# An antibody Fv against the DRBM domain of double-stranded RNA-specific adenosine deaminase

A loop tryptophan, the only one in the domain, marks this site on the DRBM domain of human double-stranded RNA-specific adenosine deaminase. The site also spans a sheet and a helix.

Target sequence: NPVGGLLEYARSHGFAAEFKLVDQSGPPHEPKFVYQAKVGGRWFPAVCAHSKKQGKQEAADAALRVLIG

Starting Fv: VH: EVQLLESGGGLVQPGGSLRLSCAASGFTFSKYEMSWVRQAPGKGLEWVSSISSNSKFIYYADSVKGRFTISRDNSKNTLYLQMNSLRAEDTAVYYCARLLPYNVLDLRTEPVWGQGTTVTVSS VL: QAVLTQPASLSASPGASASLTCTLRSGISSYVPDYYWYQQKPGSPPQYLLRYFSDSYKQQGSGVPSRFSGSKDASANAGILLISGLQSEDEADYYCMIDYLASSVFGGGTKLTVL

Predicted starting complex, target first:
Amino acid sequence: NPVGGLLEYARSHGFAAEFKLVDQSGPPHEPKFVYQAKVGGRWFPAVCAHSKKQGKQEAADAALRVLIG
Amino acid sequence: EVQLLESGGGLVQPGGSLRLSCAASGFTFSKYEMSWVRQAPGKGLEWVSSISSNSKFIYYADSVKGRFTISRDNSKNTLYLQMNSLRAEDTAVYYCARLLPYNVLDLRTEPVWGQGTTVTVSS
Amino acid sequence: QAVLTQPASLSASPGASASLTCTLRSGISSYVPDYYWYQQKPGSPPQYLLRYFSDSYKQQGSGVPSRFSGSKDASANAGILLISGLQSEDEADYYCMIDYLASSVFGGGTKLTVL
């Protein structure tokens, strides 16, 4: 659970974490959601998914790859 | 107008040290991640280091880790690069840069580069 | 862990178009790159041209002629800088850049010659 992992990382380091939907496109049956995570005042790379839940998961995973490898 | 002005370059022997400074004006310095980028003679652009707006995230290229230290003083609108244990391969023009907008939605912020300061490391 | 690859050189005739590619190899399949493009002439710092994230989120640099435009080639995982109506002053080195994880990643640069 990357979202849970990121929130735990942030809490243990004294950082705030949040997610932002930065773009939404595509037809209703094939939507695209672009998310970025912000941790400790820094925005992490944008990711795209077909649901808001998956978008947050992918954004969290991208941030964790920077923060823990 | 948005300006970045580097200083502190010069000729130094291998093993020596230099401190580069970058004076920023024309924008709210404390809101932006700042970077150093270098270019060896006849070569391409190489990212060296970046520091977040609040200094909580600092990153270095592998080639400079342990030898270079980036810092900033937001009250003086100044970015710094302390360079220790200099080697011949560190010879380059060093640019101060604001490379990134606030986030992907920020369509008003443009990258800004300084004019560069030359560091020459030779015996 | 991202690498941007650009061809080392490209030649094109005045008035023609040049398509400069910037191919991304990344370890994150869902990553959506925001490609930045710079022009550099000898003795000068890089000059910002444009960035392209999507048709909805793109930016032309101040004073940059409209004959410079950006796009993506999804099948090649690449950013594209298109220069149409080539002029002799377009002869320069061109660099692409992305913000990837902990670092800014630059391509190796393409030397564009206008013959």
């Amino acid at each position: 659970n990357p979202v849970g992992g990121l929130l735990e990382y942030a809490r243990s380091h004294g950082f705030a974490a949040e997610f932002k939907l930065v773009d939404q496109s595509g037809p209703p049956h094939e939507p695209k959601f672009v998310y970025q995570a912000k941790v400790g005042g820094r925005w992490f790379p944008a990711v795209c998914a077909h649901s808001k839940k998956q978008g947050k998961q992918e954004a969290a995973d991208a941030a964790l790859r920077v923060l823990i490898g | 107008e948005v300006q970045l002005l580097e200083s502190g370059g010069g000729l130094v022997q291998p093993g020596g040290s230099l401190r580069l400074s970058c004076a920023a004006s024309g924008f709210t310095f404390s809101k932006y991640e700042m970077s150093w980028v270098r270019q060896a003679p006849g070569k391409g652009l190489e990212w060296v280091s970046s520091i977040s707006s609040n200094s909580k995230f600092i990153y270095y290229a592998d080639s400079v880790k342990g030898r270079f230290t980036i810092s900033r003083d937001n009250s003086k609108n100044t970015l710094y690069l302390q360079m220790n244990s200099l080697r011949a391969e560190d010879t380059a023009v060093y640019y101060c840069a604001r490379l990134l907008p606030y986030n992907v939605l920020d369509l008003r912020t443009e990258p800004v580069w300084g004019q560069g300061t030359t560091v020459t490391v030779s015996s | 862990q991202a690498v941007l690859t650009q061809p080392a050189s490209l030649s094109a005739s005045p008035g023609a178009s040049a398509s400069l590619t910037c191919t991304l190899r990344s370890g994150i399949s869902s990553y959506v790159p925001d490609y930045y493009w710079y022009q550099q002439k000898p003795g000068s710092p890089p000059q910002y041209l444009l960035r392209y994230f999507s048709d909805s989120y793109k930016q032309q640099g101040s004073g940059v002629p409209s004959r410079f435009s950006g796009s993506k080639d999804a099948s090649a995982n690449a950013g594209i800088l298109l220069i149409s109506g080539l002029q002799s002053e377009d002869e320069a080195d061109y660099y692409c850049m992305i913000d990837y994880l902990a670092s800014s990643v630059f391509g190796g640069g393409t030397k564009l010659t206008v013959l």

All structures here are predicted, and every binding outcome is inferred from them rather than measured. Binder residues are labelled HC (heavy chain) or LC (light chain) and numbered sequentially along each chain; unlabelled residues are the target's. Each mutant is compared with the template, the best design so far, and its replacements carry forward only if it becomes the new template.

## Around the A46–C48 stretch

The replacement LC V32L changes a CDR-L1 valine that lies against A46, V47 and C48 and shares a backbone hydrogen bond with A46. This mutant is predicted to bind more weakly than the template. Its placement on the target is too uncertain to read contacts from, though leucine may be too long for this spot.

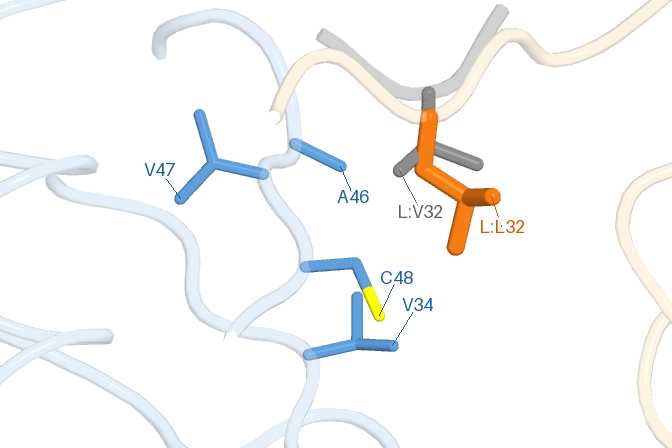
LC V32L beside V34, A46, V47 and C48, with the old side chain gray, the new one orange and target residues blue. These views use one predicted model apiece and draw its polar contacts as dashes; the text counts only contacts that most of the models share.

HC V104P and LC L101Y alter a CDR-H3 contact with V22 and a CDR-L3 contact with V66. The pair leaves predicted binding about where it was, so the template stays. The Fv shifts, bringing the proline against Q36 and W43 and the tyrosine against P45, A62 and V66. Contacts lost at G40, E58 and D23 may offset these gains.

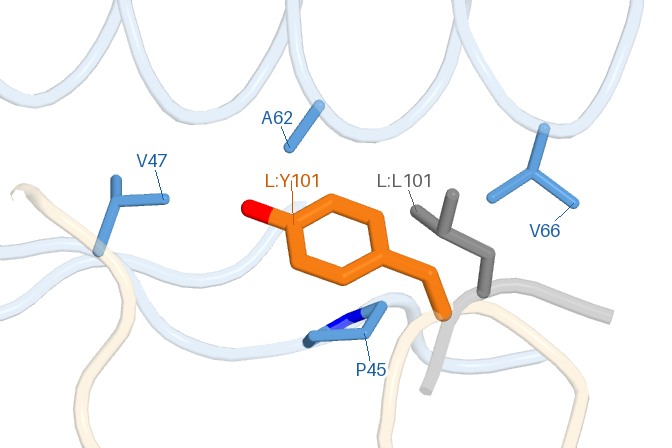
LC L101Y with P45, V47, A62 and V66.

HC S52D changes a CDR-H2 serine with no lasting target contact, and LC Y31L removes a ring from P45. Predicted affinity is higher, and this becomes the template. The aspartate only grazes R42, and the leucine P45, A46 and V47. Attraction to the arginine may help, but the contacts explain little.

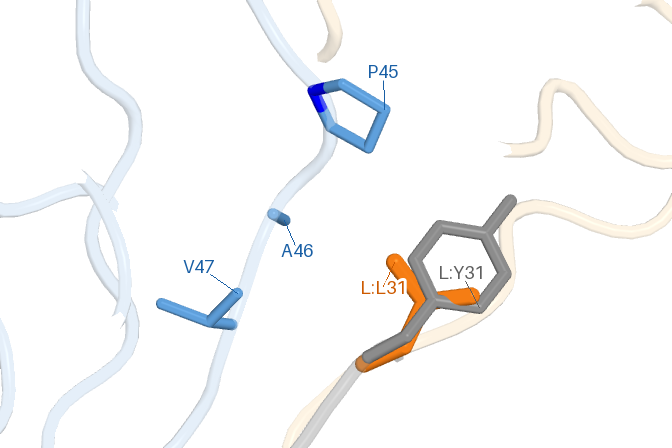
LC Y31L with P45, A46 and V47.

## The helix face and the sheet edge

LC I28W replaces a CDR-L1 isoleucine resting on R65, while LC Y57H replaces a CDR-L2 tyrosine that brushes V22. The mutant is predicted to bind more strongly and becomes the template. The tryptophan spreads over D61, A62 and R65, whereas the histidine only skims V22 and D23. Broader coverage of the helix is a plausible cause, although the replacements are not separated.

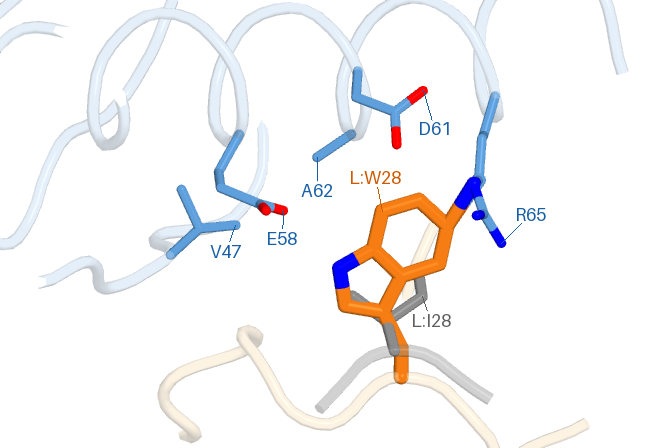
LC I28W with V47, E58, D61, A62 and R65.

LC W28S, LC H57F and LC D99E change those same positions and a CDR-L3 aspartate lightly touching R42 and P45. Together they severely impair predicted binding. The serine has no stable contact, the phenylalanine grazes V22, and the glutamate forms a salt bridge with R42. That bridge probably cannot repay the lost helix packing.

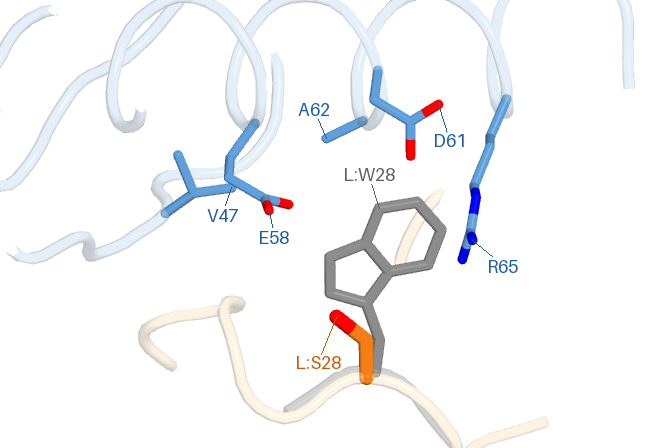
LC W28S with V47, E58, D61, A62 and R65.

HC E33D, HC N103H and LC S30M change, respectively, a salt bridge to R42, a contact with W43, and a serine hydrogen-bonded to E58 and the C48 backbone. Computed affinity is slightly higher, and all three carry forward. The aspartate keeps the bridge, the histidine adds a hydrogen bond to Q36, and the methionine lies against E58 with the backbone bond intact. Losses elsewhere, including the HC Y102 bond to K38, may limit the gain.

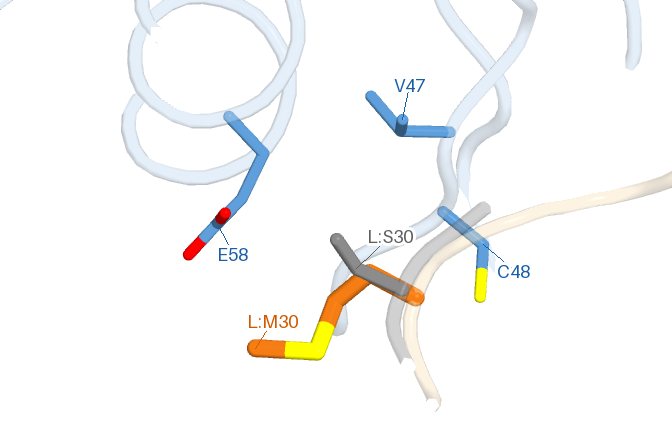
LC S30M with V47, C48 and E58.

## The R42–W43 loop and the sheet face

HC Y102F and HC H103S change CDR-H3 residues that bond to Q36 and touch W43, the tyrosine also touching R42; LC L101G removes a side chain from R65 and V66. This mutant is expected to bind more strongly and becomes the template. The phenylalanine only brushes W43, while the serine rests against it. The glycine backbone and HC Y59 both gain hydrogen bonds to R42, suggesting that the arginine has more room to settle.

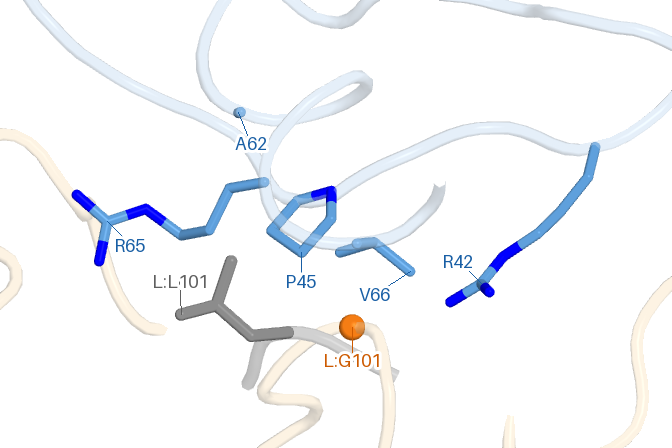
LC L101G with R42, P45, A62, R65 and V66.

HC K56M, HC V104L and LC M30T alter a lysine on F15, a valine now held against Q36 with a backbone hydrogen bond, and the methionine on E58. The combination impairs modelled binding. HC M56 still meets F15, and the threonine adds V47 packing and a hydrogen bond to E58. The leucine trades Q36 for V22, which may be part of the cost.

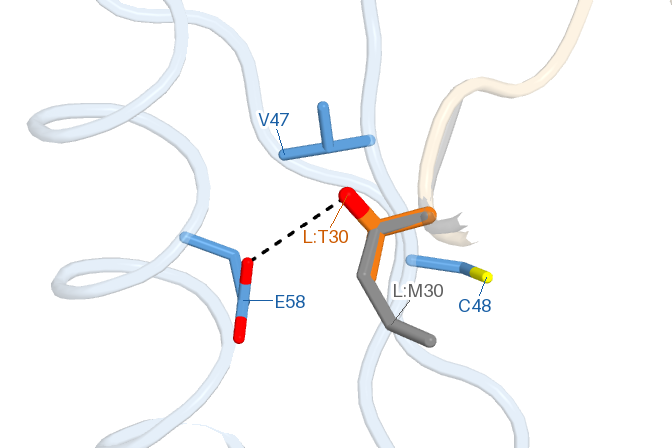
LC M30T with V47, C48 and E58.

HC V104Y alone replaces the valine at Q36. Predicted affinity is far lower than the template's. The ring reaches Q36 and A46, but the backbone bond disappears, as do HC L105 packing against K20 and the HC Y59 contacts with R42 and V66. The extra bulk probably unseats CDR-H3.

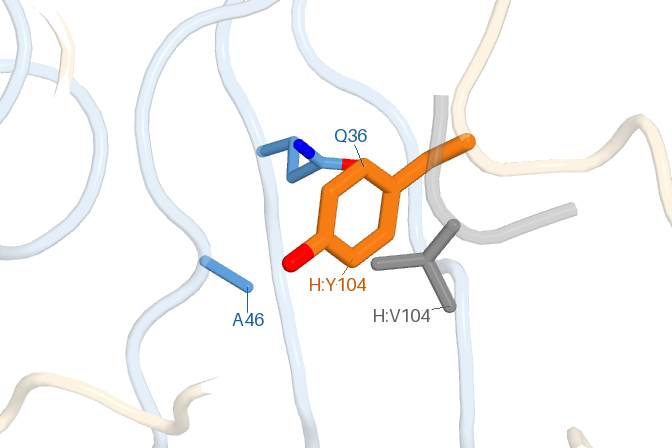
HC V104Y with Q36 and A46.

HC K56W, LC V32W and LC S54K enlarge the lysine on F15, the valine among V34, V47 and C48, and a serine grazing D23. This mutant is predicted to bind far more weakly. HC W56 covers F15 and G40, LC K54 forms a salt bridge with D23, and LC W32 keeps the A46 bond but loses V34. Crowding at LC 32 would agree with the earlier leucine result.

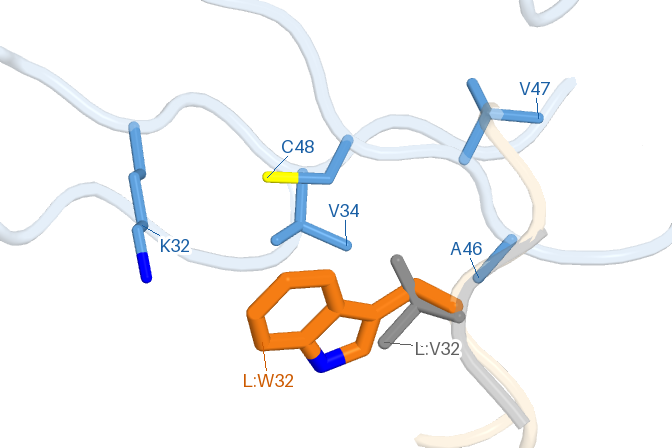
LC V32W with K32, V34, A46, V47 and C48.

HC V104H, LC S56R and LC A102M replace the valine at Q36 and residues just reaching D23 and V66, respectively. They greatly impair predicted binding. The histidine touches V22 and bonds to Q36, though no longer through its backbone. The arginine pairs with D23 and bonds to the Q24 backbone, and the methionine meets R42 and V66. An oversized residue at HC 104 may outweigh these additions.

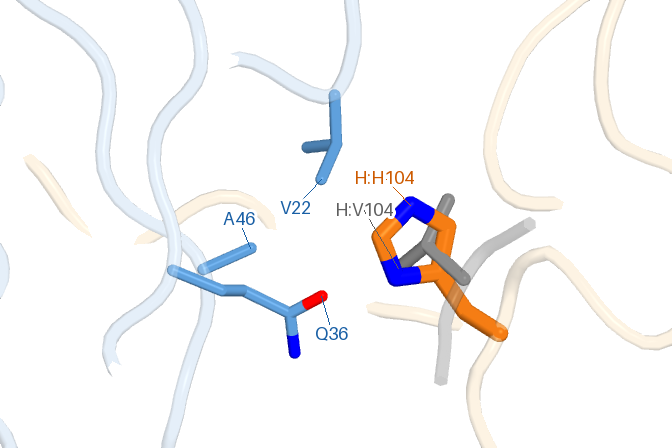
HC V104H with V22, Q36 and A46.

## The light chain at R65 and V66

LC W28E removes the ring that now spans P45, V47, A62 and R65. Modelled affinity is lower than the template's. The glutamate makes a salt bridge with R65 but gives up the packing, so this largely nonpolar patch seems to prefer a broad surface to a matching charge.

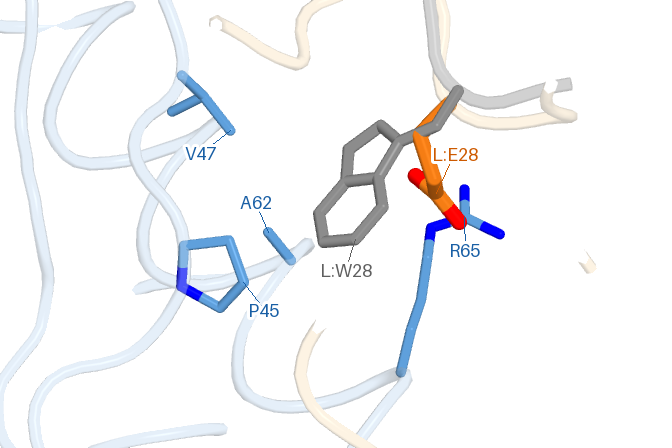
LC W28E with P45, V47, A62 and R65.

HC L105D, LC M30S and LC G101L change a leucine on K20 and V22, the methionine on E58, and the glycine bonded to R42. This mutant is computed to bind more weakly. The aspartate pairs with K20, the serine bonds to E58, and the new leucine touches V66. Lost V22 packing and lost hydrogen bonds to R42 could both contribute.

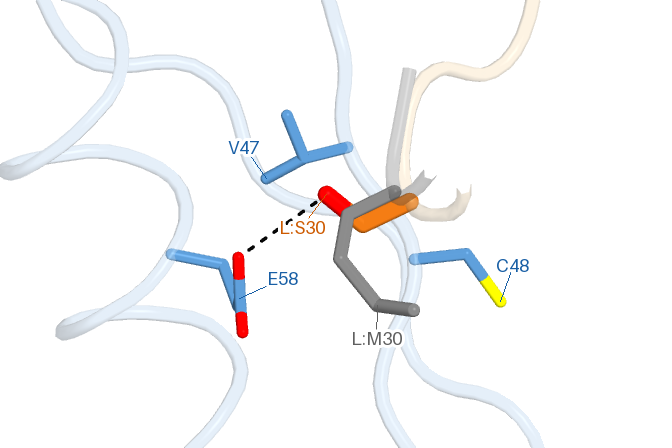
LC M30S with V47, C48 and E58.

LC G101L by itself changes the glycine whose backbone bonds to R42. It sharply impairs predicted binding. The leucine lies against R65 and V66, and R42 loses its hydrogen bonds to both this position and HC Y59, despite gaining a salt bridge with HC D33. Glycine probably permits an arrangement around R42 that leucine blocks. The contacts do not show why the preceding mutant suffers less.

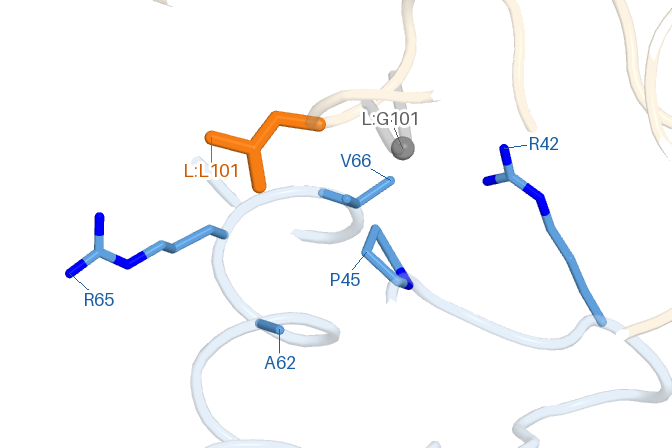
LC G101L with R42, P45, A62, R65 and V66.

## Contacts at D23, V66 and W43

LC H57Y and LC A102S alter a histidine that now touches D23 and bonds to the V22 backbone, and an alanine skimming V66. Expected affinity is lower than the template's. Both new residues reproduce the old contacts, leaving no local explanation, although HC Y59 loses its bond to R42.

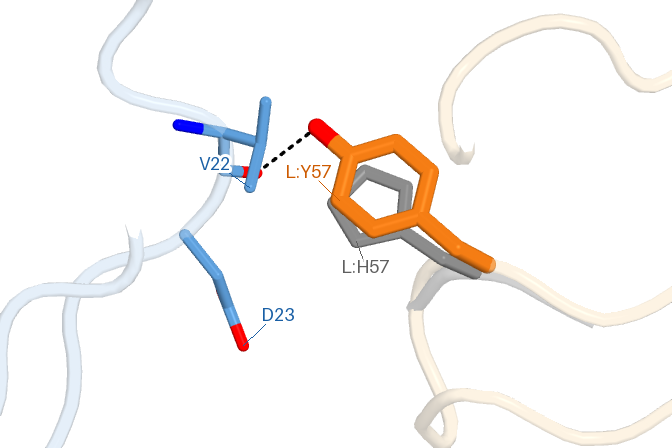
LC H57Y with V22 and D23.

LC A102V enlarges the alanine that skims V66. This mutant is predicted to bind about as strongly as the template, which stays. The valine sits more firmly against V66, while HC V104 loses packing on Q36 and HC F102 gains a backbone bond there. These small changes may cancel.

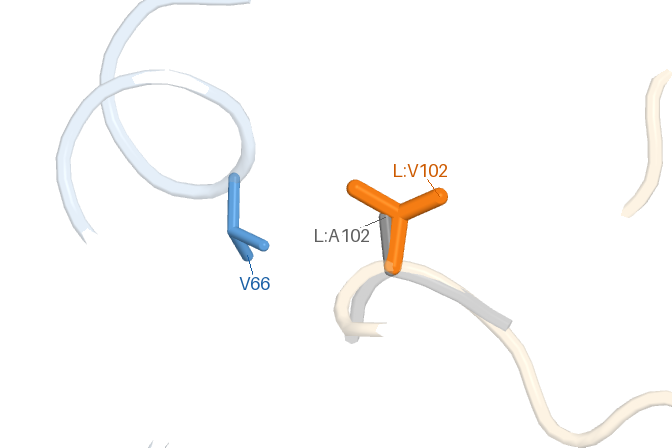
LC A102V with V66.

HC S103N restores the starting residue in place of the serine on W43. It improves predicted binding, and the mutant becomes the template. The asparagine also rests on W43 and gains no new partner. Its flat amide may fit the indole better, but the contacts alone do not explain the gain.

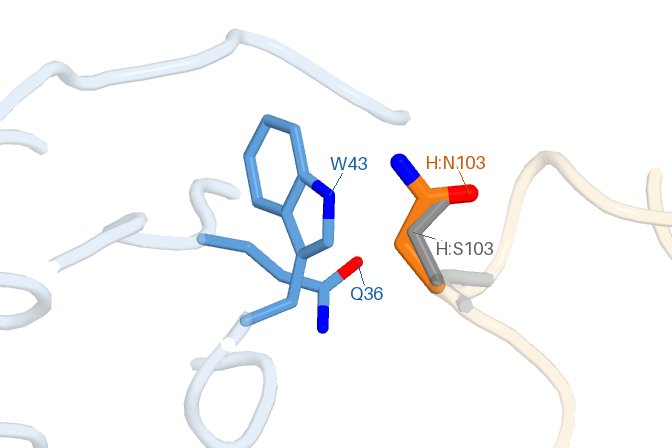
HC S103N with Q36 and W43.

HC F102Y, LC M30S and LC G101Y replace the phenylalanine brushing W43, the methionine on C48 and E58, and the glycine bonded to R42. Predicted affinity is far lower. HC Y102 hydrogen-bonds to K38 and W43, the serine to E58, and LC Y101 to R65. The backbone bond to R42 is gone, along with CDR-L2 bonds to V22 and D23. Bulk at LC 101 is again a likely contributor.

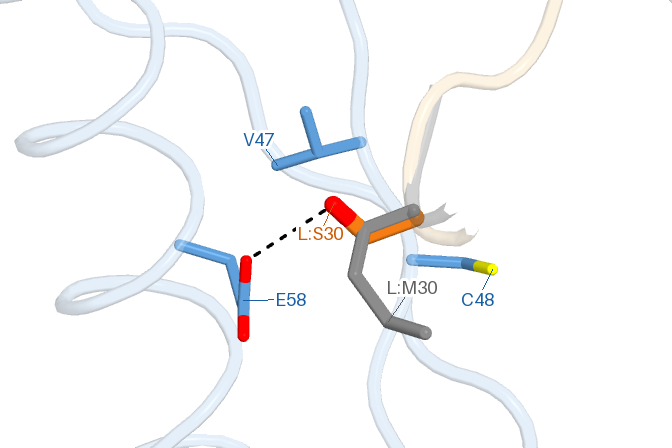
LC M30S with V47, C48 and E58.

## The whole interface

The best design is the template reached with HC S103N, predicted to bind far better than the starting Fv and with a confidently modelled interface. It carries HC E33D, HC S52D, HC Y102F, LC I28W, LC S30M, LC Y31L, LC Y57H and LC L101G.

Final Fv: VH: EVQLLESGGGLVQPGGSLRLSCAASGFTFSKYDMSWVRQAPGKGLEWVSSIDSNSKFIYYADSVKGRFTISRDNSKNTLYLQMNSLRAEDTAVYYCARLLPFNVLDLRTEPVWGQGTTVTVSS VL: QAVLTQPASLSASPGASASLTCTLRSGWSMLVPDYYWYQQKPGSPPQYLLRYFSDSHKQQGSGVPSRFSGSKDASANAGILLISGLQSEDEADYYCMIDYGASSVFGGGTKLTVL

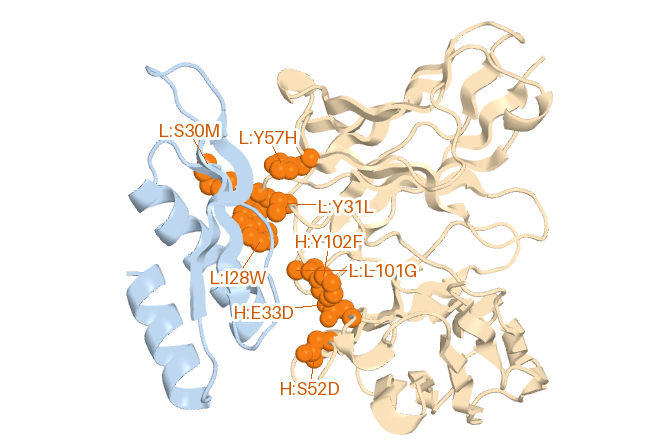
The final complex, with the target pale blue, the binder pale orange and side chains that differ from the start as orange spheres.

The predictions favor a broad aromatic at LC 28 over P45, V47, A62 and R65, glycine at LC 101 offering its backbone to R42, and asparagine over serine at HC 103 against W43. They also favor compact valines at LC 32 and HC 104, where the binder's backbone bonds to A46 and Q36. Single replacements support each of these preferences.

Less directly, they favor methionine at LC 30 along C48 and E58, leucine at HC 105 over K20 and V22, and histidine at LC 57 beside V22 and D23. The rings of HC F57, HC Y59 and LC F53 supply further packing but are never varied.

The changes to avoid are added bulk at LC 32, LC 101 or HC 104, and trading nonpolar packing for a charge pair. On this target, new salt bridges repeatedly appear in mutants whose predicted binding is weaker.